Minibinder variants against a tail fiber assembly protein

The target was the tail fiber assembly protein from Enterobacteriaceae.

Target sequence: MTFKMSSKAQTIKIFNLRSDTNEFIGAGDAYIPQHTELPSHSTDSEPPEIPSGQIAAFEFEKAVWSLTENHRSQTVYRTDTR

Starting binder: HASAVLEREEGKNYINYIARIRAKGINSRVDFLFKRRNGKWSLSQVVYVDISPKLVERLNKRIMREAKKYEKKEYERFLRRMTREIAEELAQ

Structure prediction before any mutation:
Amino acid sequence: MTFKMSSKAQTIKIFNLRSDTNEFIGAGDAYIPQHTELPSHSTDSEPPEIPSGQIAAFEFEKAVWSLTENHRSQTVYRTDTR
Amino acid sequence: HASAVLEREEGKNYINYIARIRAKGINSRVDFLFKRRNGKWSLSQVVYVDISPKLVERLNKRIMREAKKYEKKEYERFLRRMTREIAEELAQ
């Protein structure tokens, strides 16, 4: 997570999350006004590659993605490890 | 041929409305953040996702100006109208 509020408006790539599940639902370019946080239900952390039949969900407390199948599997990835 | 959904989240001193709009194969989003300060509600900030800069400039001027006409109980009606109009414009 590298986003910082600015005294100038900025356009940044964000990764939108479904509001109830935090499931990744698509990237977008956000126009963020001065002195404004990231939009809710979004992250600047890029999800991992998502295999067919799986979903990625973002856990805010640990800032990590997890992959799950509709039925059983879950895998956790870190996308920012400096 | 556009579709839109307006989501709402409310806390003690804020209300966040999120318009999710699908038009011409593109998913766009507009977040409207209202804040309460000294007992008074106002539109604080608007965030635009995947909307052209030219349209953002025009929409922001209109939205910020028009929001001043409304009280908290009118925000949802105002924003459902704005969302429909944005969706129609994105479908052009």
């Amino acid at each position: 997570m590298t986003f910082k509020m600015s005294s100038k408006a900025q356009t940044i790539k964000i990764f939108n999350l479904r509001s109830d599940t935090n499931e990744f639902i698509g990237a977008g370019d956000a126009y963020i006004p001065q002195h404004t946080e990231l939009p809710s239900h979004s992250t600047d952390s890029e999800p991992p590659e998502i295999p067919s039949g799986q979903i990625a969900a973002f856990e805010f407390e640990k800032a990590v993605w997890s992959l799950t199948e509709n039925h059983r599997s879950q895998t956790v990835y870190r996308t920012d490890t400096r | 041929h556009a579709s839109a959904v307006l989501e709402r989240e409310e806390g003690k001193n804020y209300i966040n409305y999120i318009a999710r709009i699908r038009a011409k194969g593109i998913n766009s989003r507009v977040d409207f953040l209202f804040k309460r300060r000294n007992g008074k509600w106002s539109l604080s900030q608007v965030v635009y996702v995947d909307i052209s800069p030219k349209l953002v400039e025009r929409l922001n001027k209109r939205i910020m100006r028009e929001a001043k006409k409304y009280e908290k109980k009118e925000y949802e009606r105002f924003l459902r109208r704005m969302t429909r109009e944005i969706a129609e414009e994105l479908a052009q």

All structures and effects on binding were computed predictions, not measurements.

Mutant 1. With N16Q and V56F in the binder, binding would probably have been severely compromised. Binder N16 had hydrogen-bonded to target S40, and V56, in helix 1, had rested against target Y31. Both side chains grew and may have crowded their partners, but no reliable complex emerged to show this.

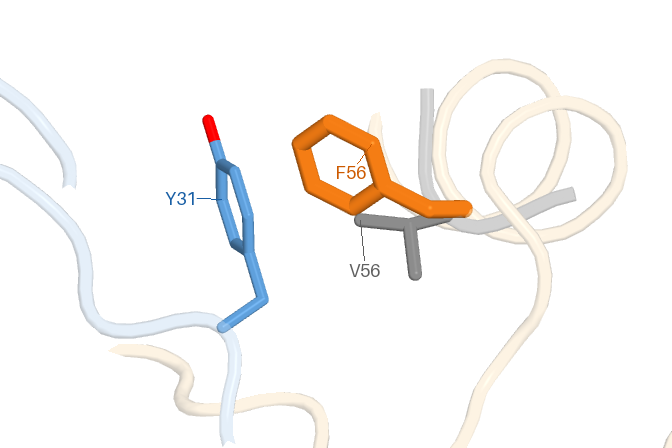
V56F beside target Y31, overlaid on the earlier pose, with the old side chain gray, the new one orange and target residues blue. In every panel, a dashed line is a polar contact in that particular model; some don't hold up in repeat predictions, and the text doesn't count them.

Mutant 2. Taken together, E7F and R20L appeared to disfavor predicted binding strongly. Binder E7, on strand 1, had hydrogen-bonded to target S19, while R20, on strand 2, had grazed target L17, S19, I25 and H41. The mutant could not be placed with confidence, perhaps because neither new side chain could hydrogen-bond.

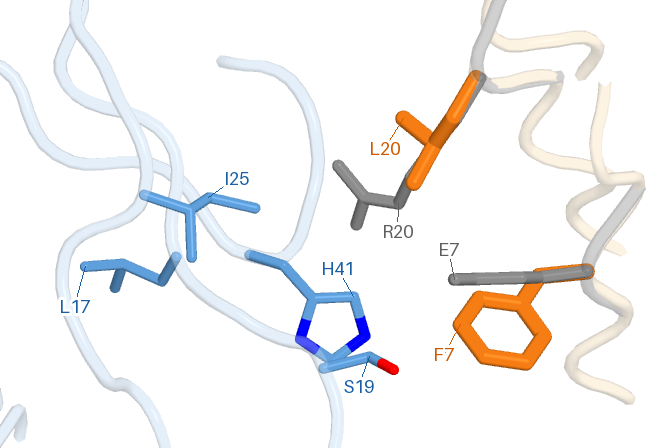
R20L and E7F on the earlier pose, near target L17, S19, I25 and H41.

Mutant 3. Looked at E7F with R20M. Predicted call: greatly reduced binding. Methionine was closer than leucine to arginine's length and flexibility, yet the binding mode was again uncertain. The shared E7F, or the loss of arginine in both mutants, may have removed polarity needed near target S19.

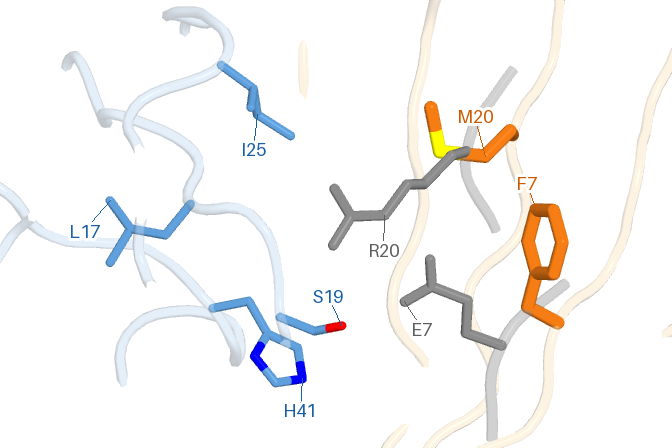
R20M and E7F with target L17, S19, I25 and H41.

Mutant 4. The E9S and R29F mutant was set against the starting design, and its modelled binding was far inferior, with no dependable pose. Binder E9 had packed against and hydrogen-bonded to target H41. R29, on strand 3, had hydrogen-bonded to target N16 and the backbone of S40 and H41. Phenylalanine could not supply those bonds, and serine may have been too short.

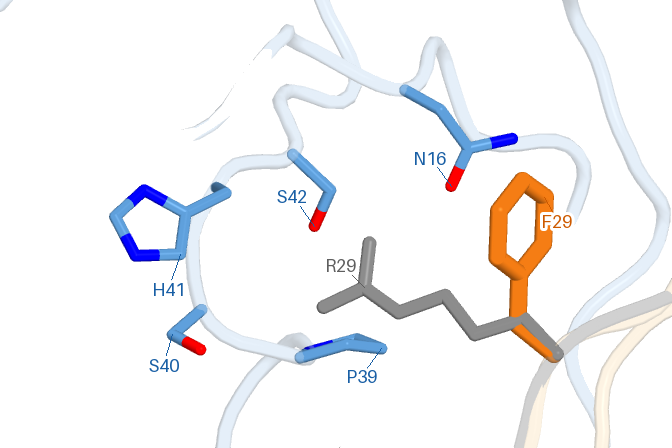
R29F on the earlier pose, with target N16 and P39 through S42.

Mutant 5. V47F and V49N were predicted to leave the binder holding the target far less tightly. On binder strand 5, V47 had sat against target P39, and V49 against target I14, G28 and A30. No trustworthy complex formed. A polar amide plausibly suited that nonpolar patch poorly, although phenylalanine's bulk may have contributed.

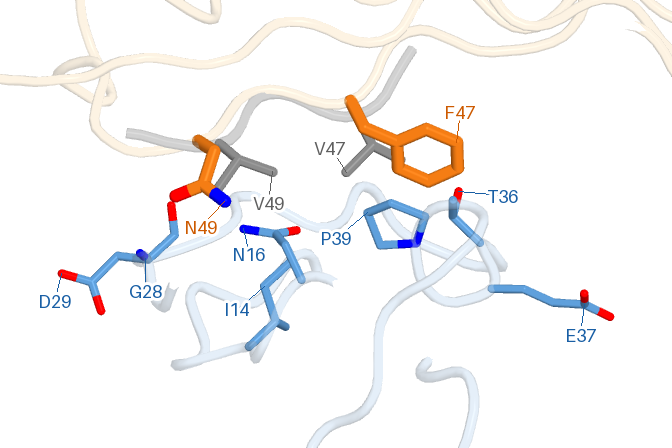
V49N and V47F among target residues including I14, G28 and P39.

Mutant 6. On the matter of Q45P and Y48F, predicted binding improved. Binder loop position 45 traded hydrogen bonds with target T36 and the H35 backbone for packing against target P33. F48 retained tyrosine's backbone hydrogen bond and packing with target Y31, suggesting the hydroxyl was dispensable. Proline may have steadied the loop, but neither replacement was tested alone. Both were carried forward in the best design so far.

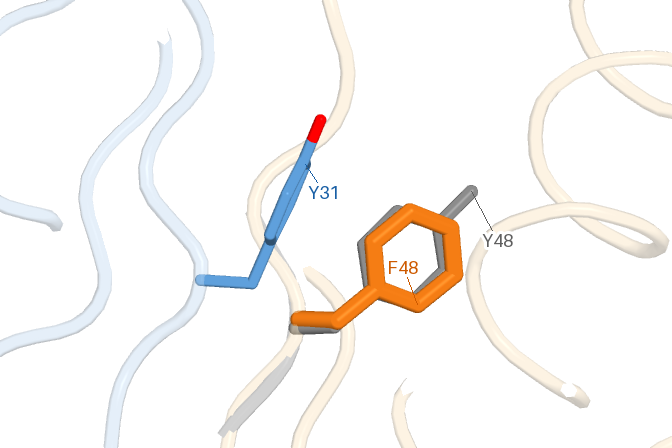
Y48F next to target Y31.

Mutant 7. With R29K and P45I added, binding was expected to be much weaker, and the mutant had no convincing placement. Lysine kept the charge but lacked the branched group with which binder R29 had bridged target N16 and the S40 backbone. Isoleucine removed the proline ring that had met target P33. Either loss could have mattered.

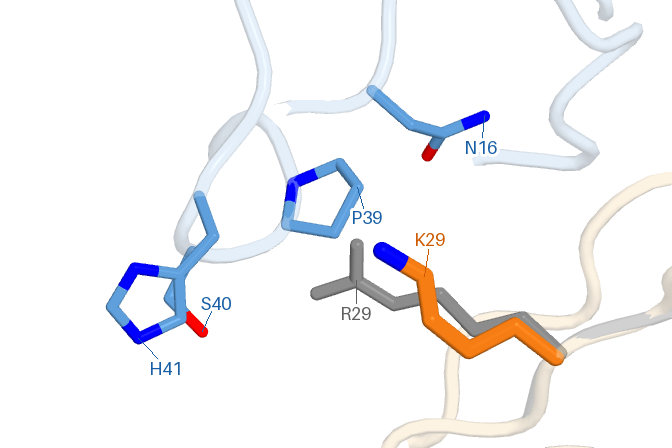
R29K on the earlier pose, near target N16, P39, S40 and H41.

Mutant 8. As a pair, D31L and D50N appeared to disfavor modelled binding heavily. Binder D31, on strand 3, had only skimmed target P39 and S40, whereas leucine packed against P39. In the loop after strand 5, N50 kept the hydrogen bonds to target D29, but both it and binder V49 lost their packing with target G28. The new leucine contact may have shifted this stretch.

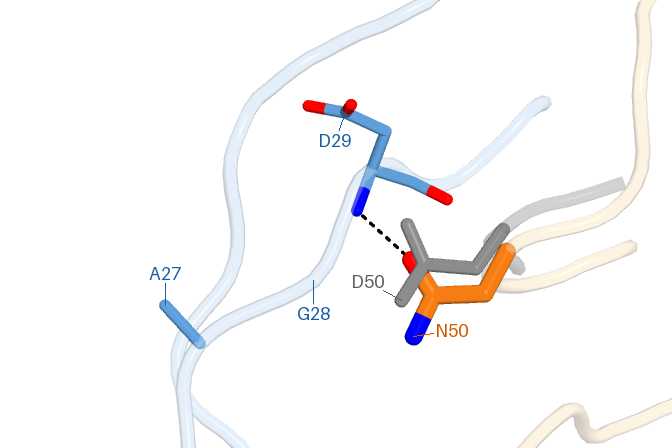
D50N alongside target A27, G28 and D29.

Mutant 9. Looked at V46I with V49P. Predicted call: sharply reduced binding, with the pose unresolved. Binder loop residue V46 had only brushed target Y31 and P33, while V49 had covered target I14, G28 and A30. Proline may have distorted the strand between binder positions 48 and 50, both paired with the target backbone.

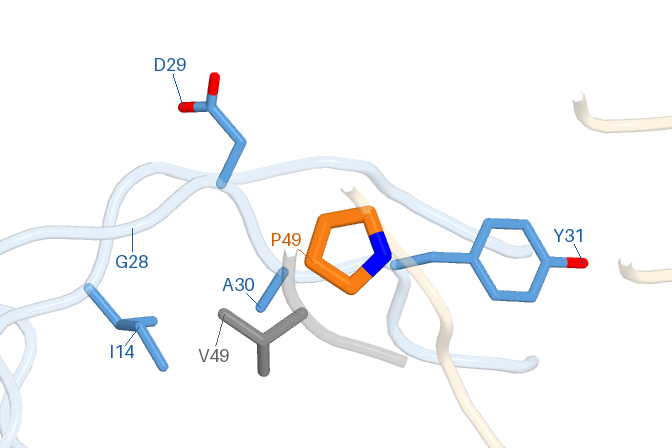
V49P on the earlier pose, with target I14 and G28 through Y31.

Mutant 10. The E9K and V46Y mutant was compared with the best design so far, and its computed binding was far poorer. Lysine reversed the charge of the binder residue bonded to target H41, and tyrosine added bulk near target Y31 and P33. Without a credible complex, the cause remained open.

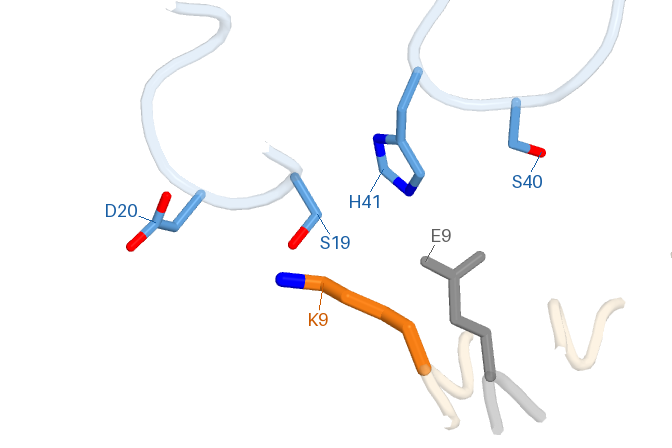
E9K near target S19, D20, S40 and H41.

Mutant 11. E9S and D50K were expected to leave the binder attached far more loosely. Binder D50 had hydrogen-bonded to the backbone of target D29 despite their like charges. Lysine might have relieved that repulsion, but no settled pose appeared. Any benefit may have been outweighed by its length or by losing E9's hold on target H41.

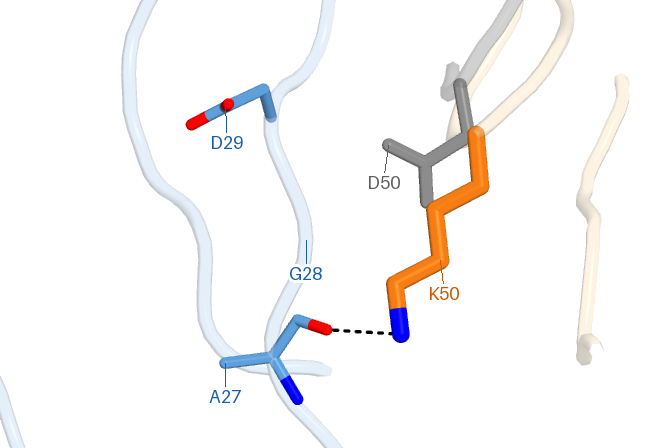
D50K beside target A27, G28 and D29.

Mutant 12. As for E9S with V49K, predicted binding suffered badly, and the binder's position was uncertain. Serine again shortened the partner of target H41. Lysine put a charge where valine had lain against target I14, G28 and A30, and burying it there would likely have been costly.

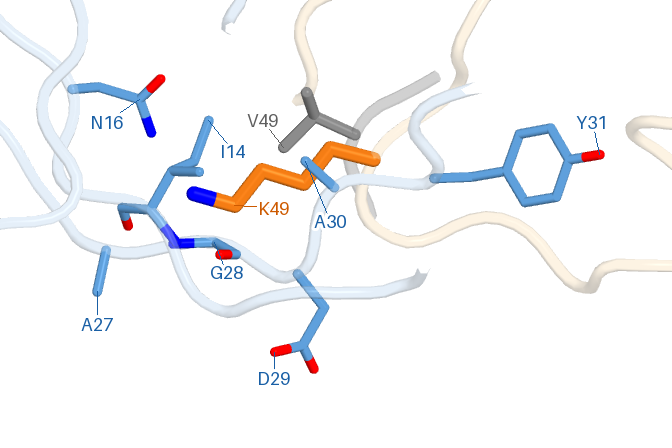
V49K on the earlier pose, among target residues including I14, G28 and A30.

Mutant 13. With E9T and V49N, the prediction was for greatly compromised binding. The binder adopted a different pose: T9 lay against target S73 instead of H41, and N49 hydrogen-bonded to target K13 instead of covering the nonpolar patch. These contacts suggested that the original fit had been lost.

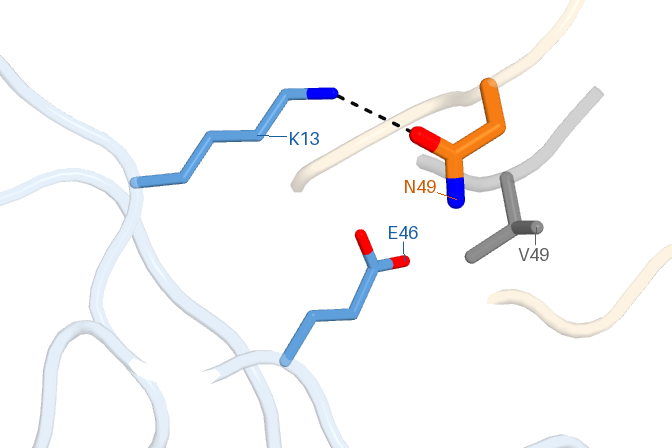
V49N with target K13 and E46, the old binder overlaid on the new pose.

Mutant 14. Together, K12E and I18T appeared to disfavor computed binding strongly. Binder loop position 12 had no lasting target contact before or after, and position 18, on strand 2, lost only a faint touch with target S40 and H41. Elsewhere, binder E9 stopped packing against target H41, and F48 against target Y31. The replaced residues' own contacts did not explain so large a drop.

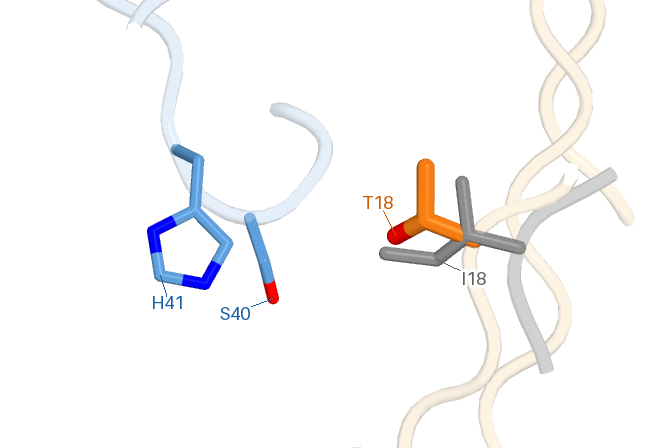
I18T near target S40 and H41.

Mutant 15. Looked at V46I with V47F. Predicted call: reduced binding. Binder position 46 stayed at the margin of target Y31 and P33. F47 reached target I32 as well as P39, and binder E7 and R20 gained hydrogen bonds to target S19. The added contacts left the decline unexplained.

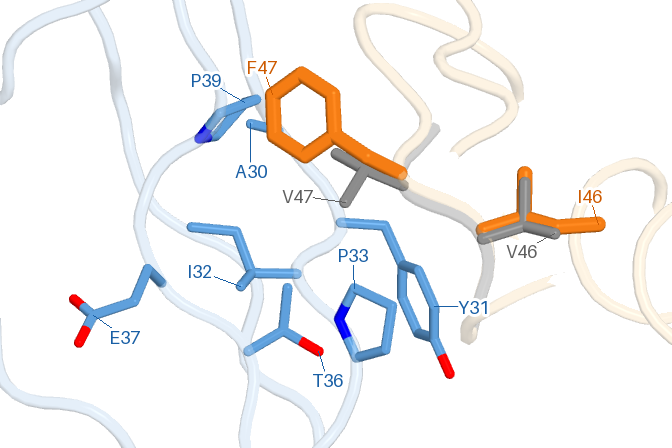
V47F and V46I with target residues including Y31, I32, P33 and P39.

Mutant 16. The F48E and D50Y mutant was set against the best design so far, and its predicted binding was far inferior, with no reliable placement. Glutamate removed the binder ring that had rested on target Y31, while tyrosine brought a large ring beside target G28 and D29. Either could have disturbed the backbone pairing.

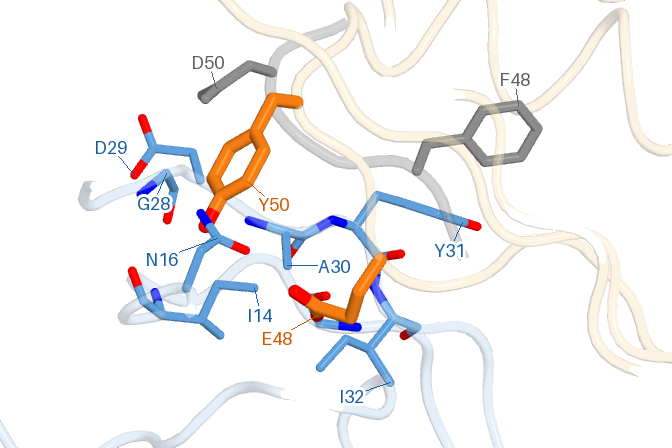
D50Y and F48E on the earlier pose, with target residues including G28, D29 and Y31.

Mutant 17. R29H and V46Y were predicted to leave the binder gripping much less tightly, without a well-defined pose. Histidine was probably too short to reproduce binder R29's bonds to target N16 and S40. Tyrosine may also have been too bulky at the lightly contacting position 46.

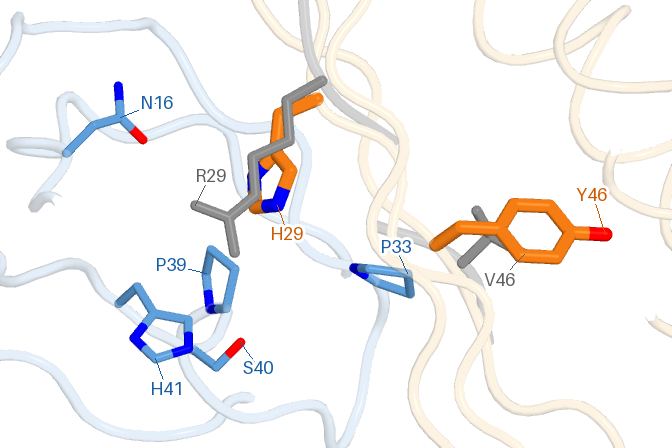
R29H and V46Y on the earlier pose, with target N16, P33, P39, S40 and H41.

Mutant 18. On the matter of V46L and D50N, predicted binding improved greatly, and both were kept. Binder L46 still only grazed target Y31 and P33. N50 preserved the packing with target G28 and the bonds to the D29 backbone, while shedding the like charge. Binder E7 and R20 gained hydrogen bonds to target S19, and R20 another to the target L17 backbone, although binder V49 lost its packing with target I14. Charge relief plausibly helped, but D50N had fared badly alongside D31L, so the accompanying replacement mattered.

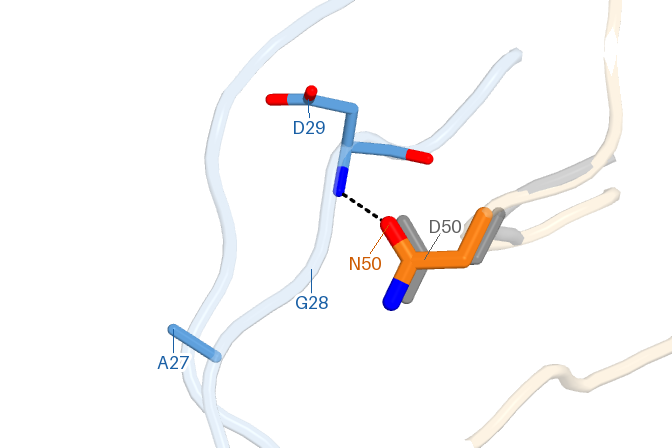
D50N with target A27, G28 and D29.

Mutant 18 was the best design overall, carrying Q45P, V46L, Y48F and D50N. Its interface was modelled with confidence, and its predicted binding was far better than the start's.

Final binder: HASAVLEREEGKNYINYIARIRAKGINSRVDFLFKRRNGKWSLSPLVFVNISPKLVERLNKRIMREAKKYEKKEYERFLRRMTREIAEELAQ

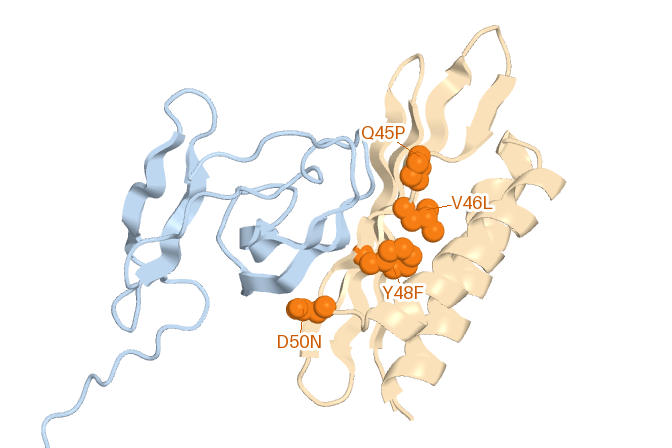
The final complex, with the target pale blue, the binder pale orange and side chains differing from the start as orange spheres.

Against this target, the predictions favored a binder that paired its backbone with target Y31 and D29 through positions 48 and 50. The preferred binder side chains were an aromatic ring at 48 and valine at 56 against target Y31, compact nonpolar valines at 47 and 49 against target P39, G28 and A30, and neutral asparagine at 50 beside the acidic target D29. Proline at 45 and leucine at 46 completed this stretch.

The favored design also kept a polar network: binder E7 and R20 to target S19, binder E9 to target H41, binder N16 to target S40, and binder R29 to target N16 and the S40 and H41 backbone. The predictions disfavored mutants that altered this network, put polar residues or proline at 49, or placed large side chains at 47, 50 or 56. Since every replacement came paired with another, each preference at a single position remained an inference.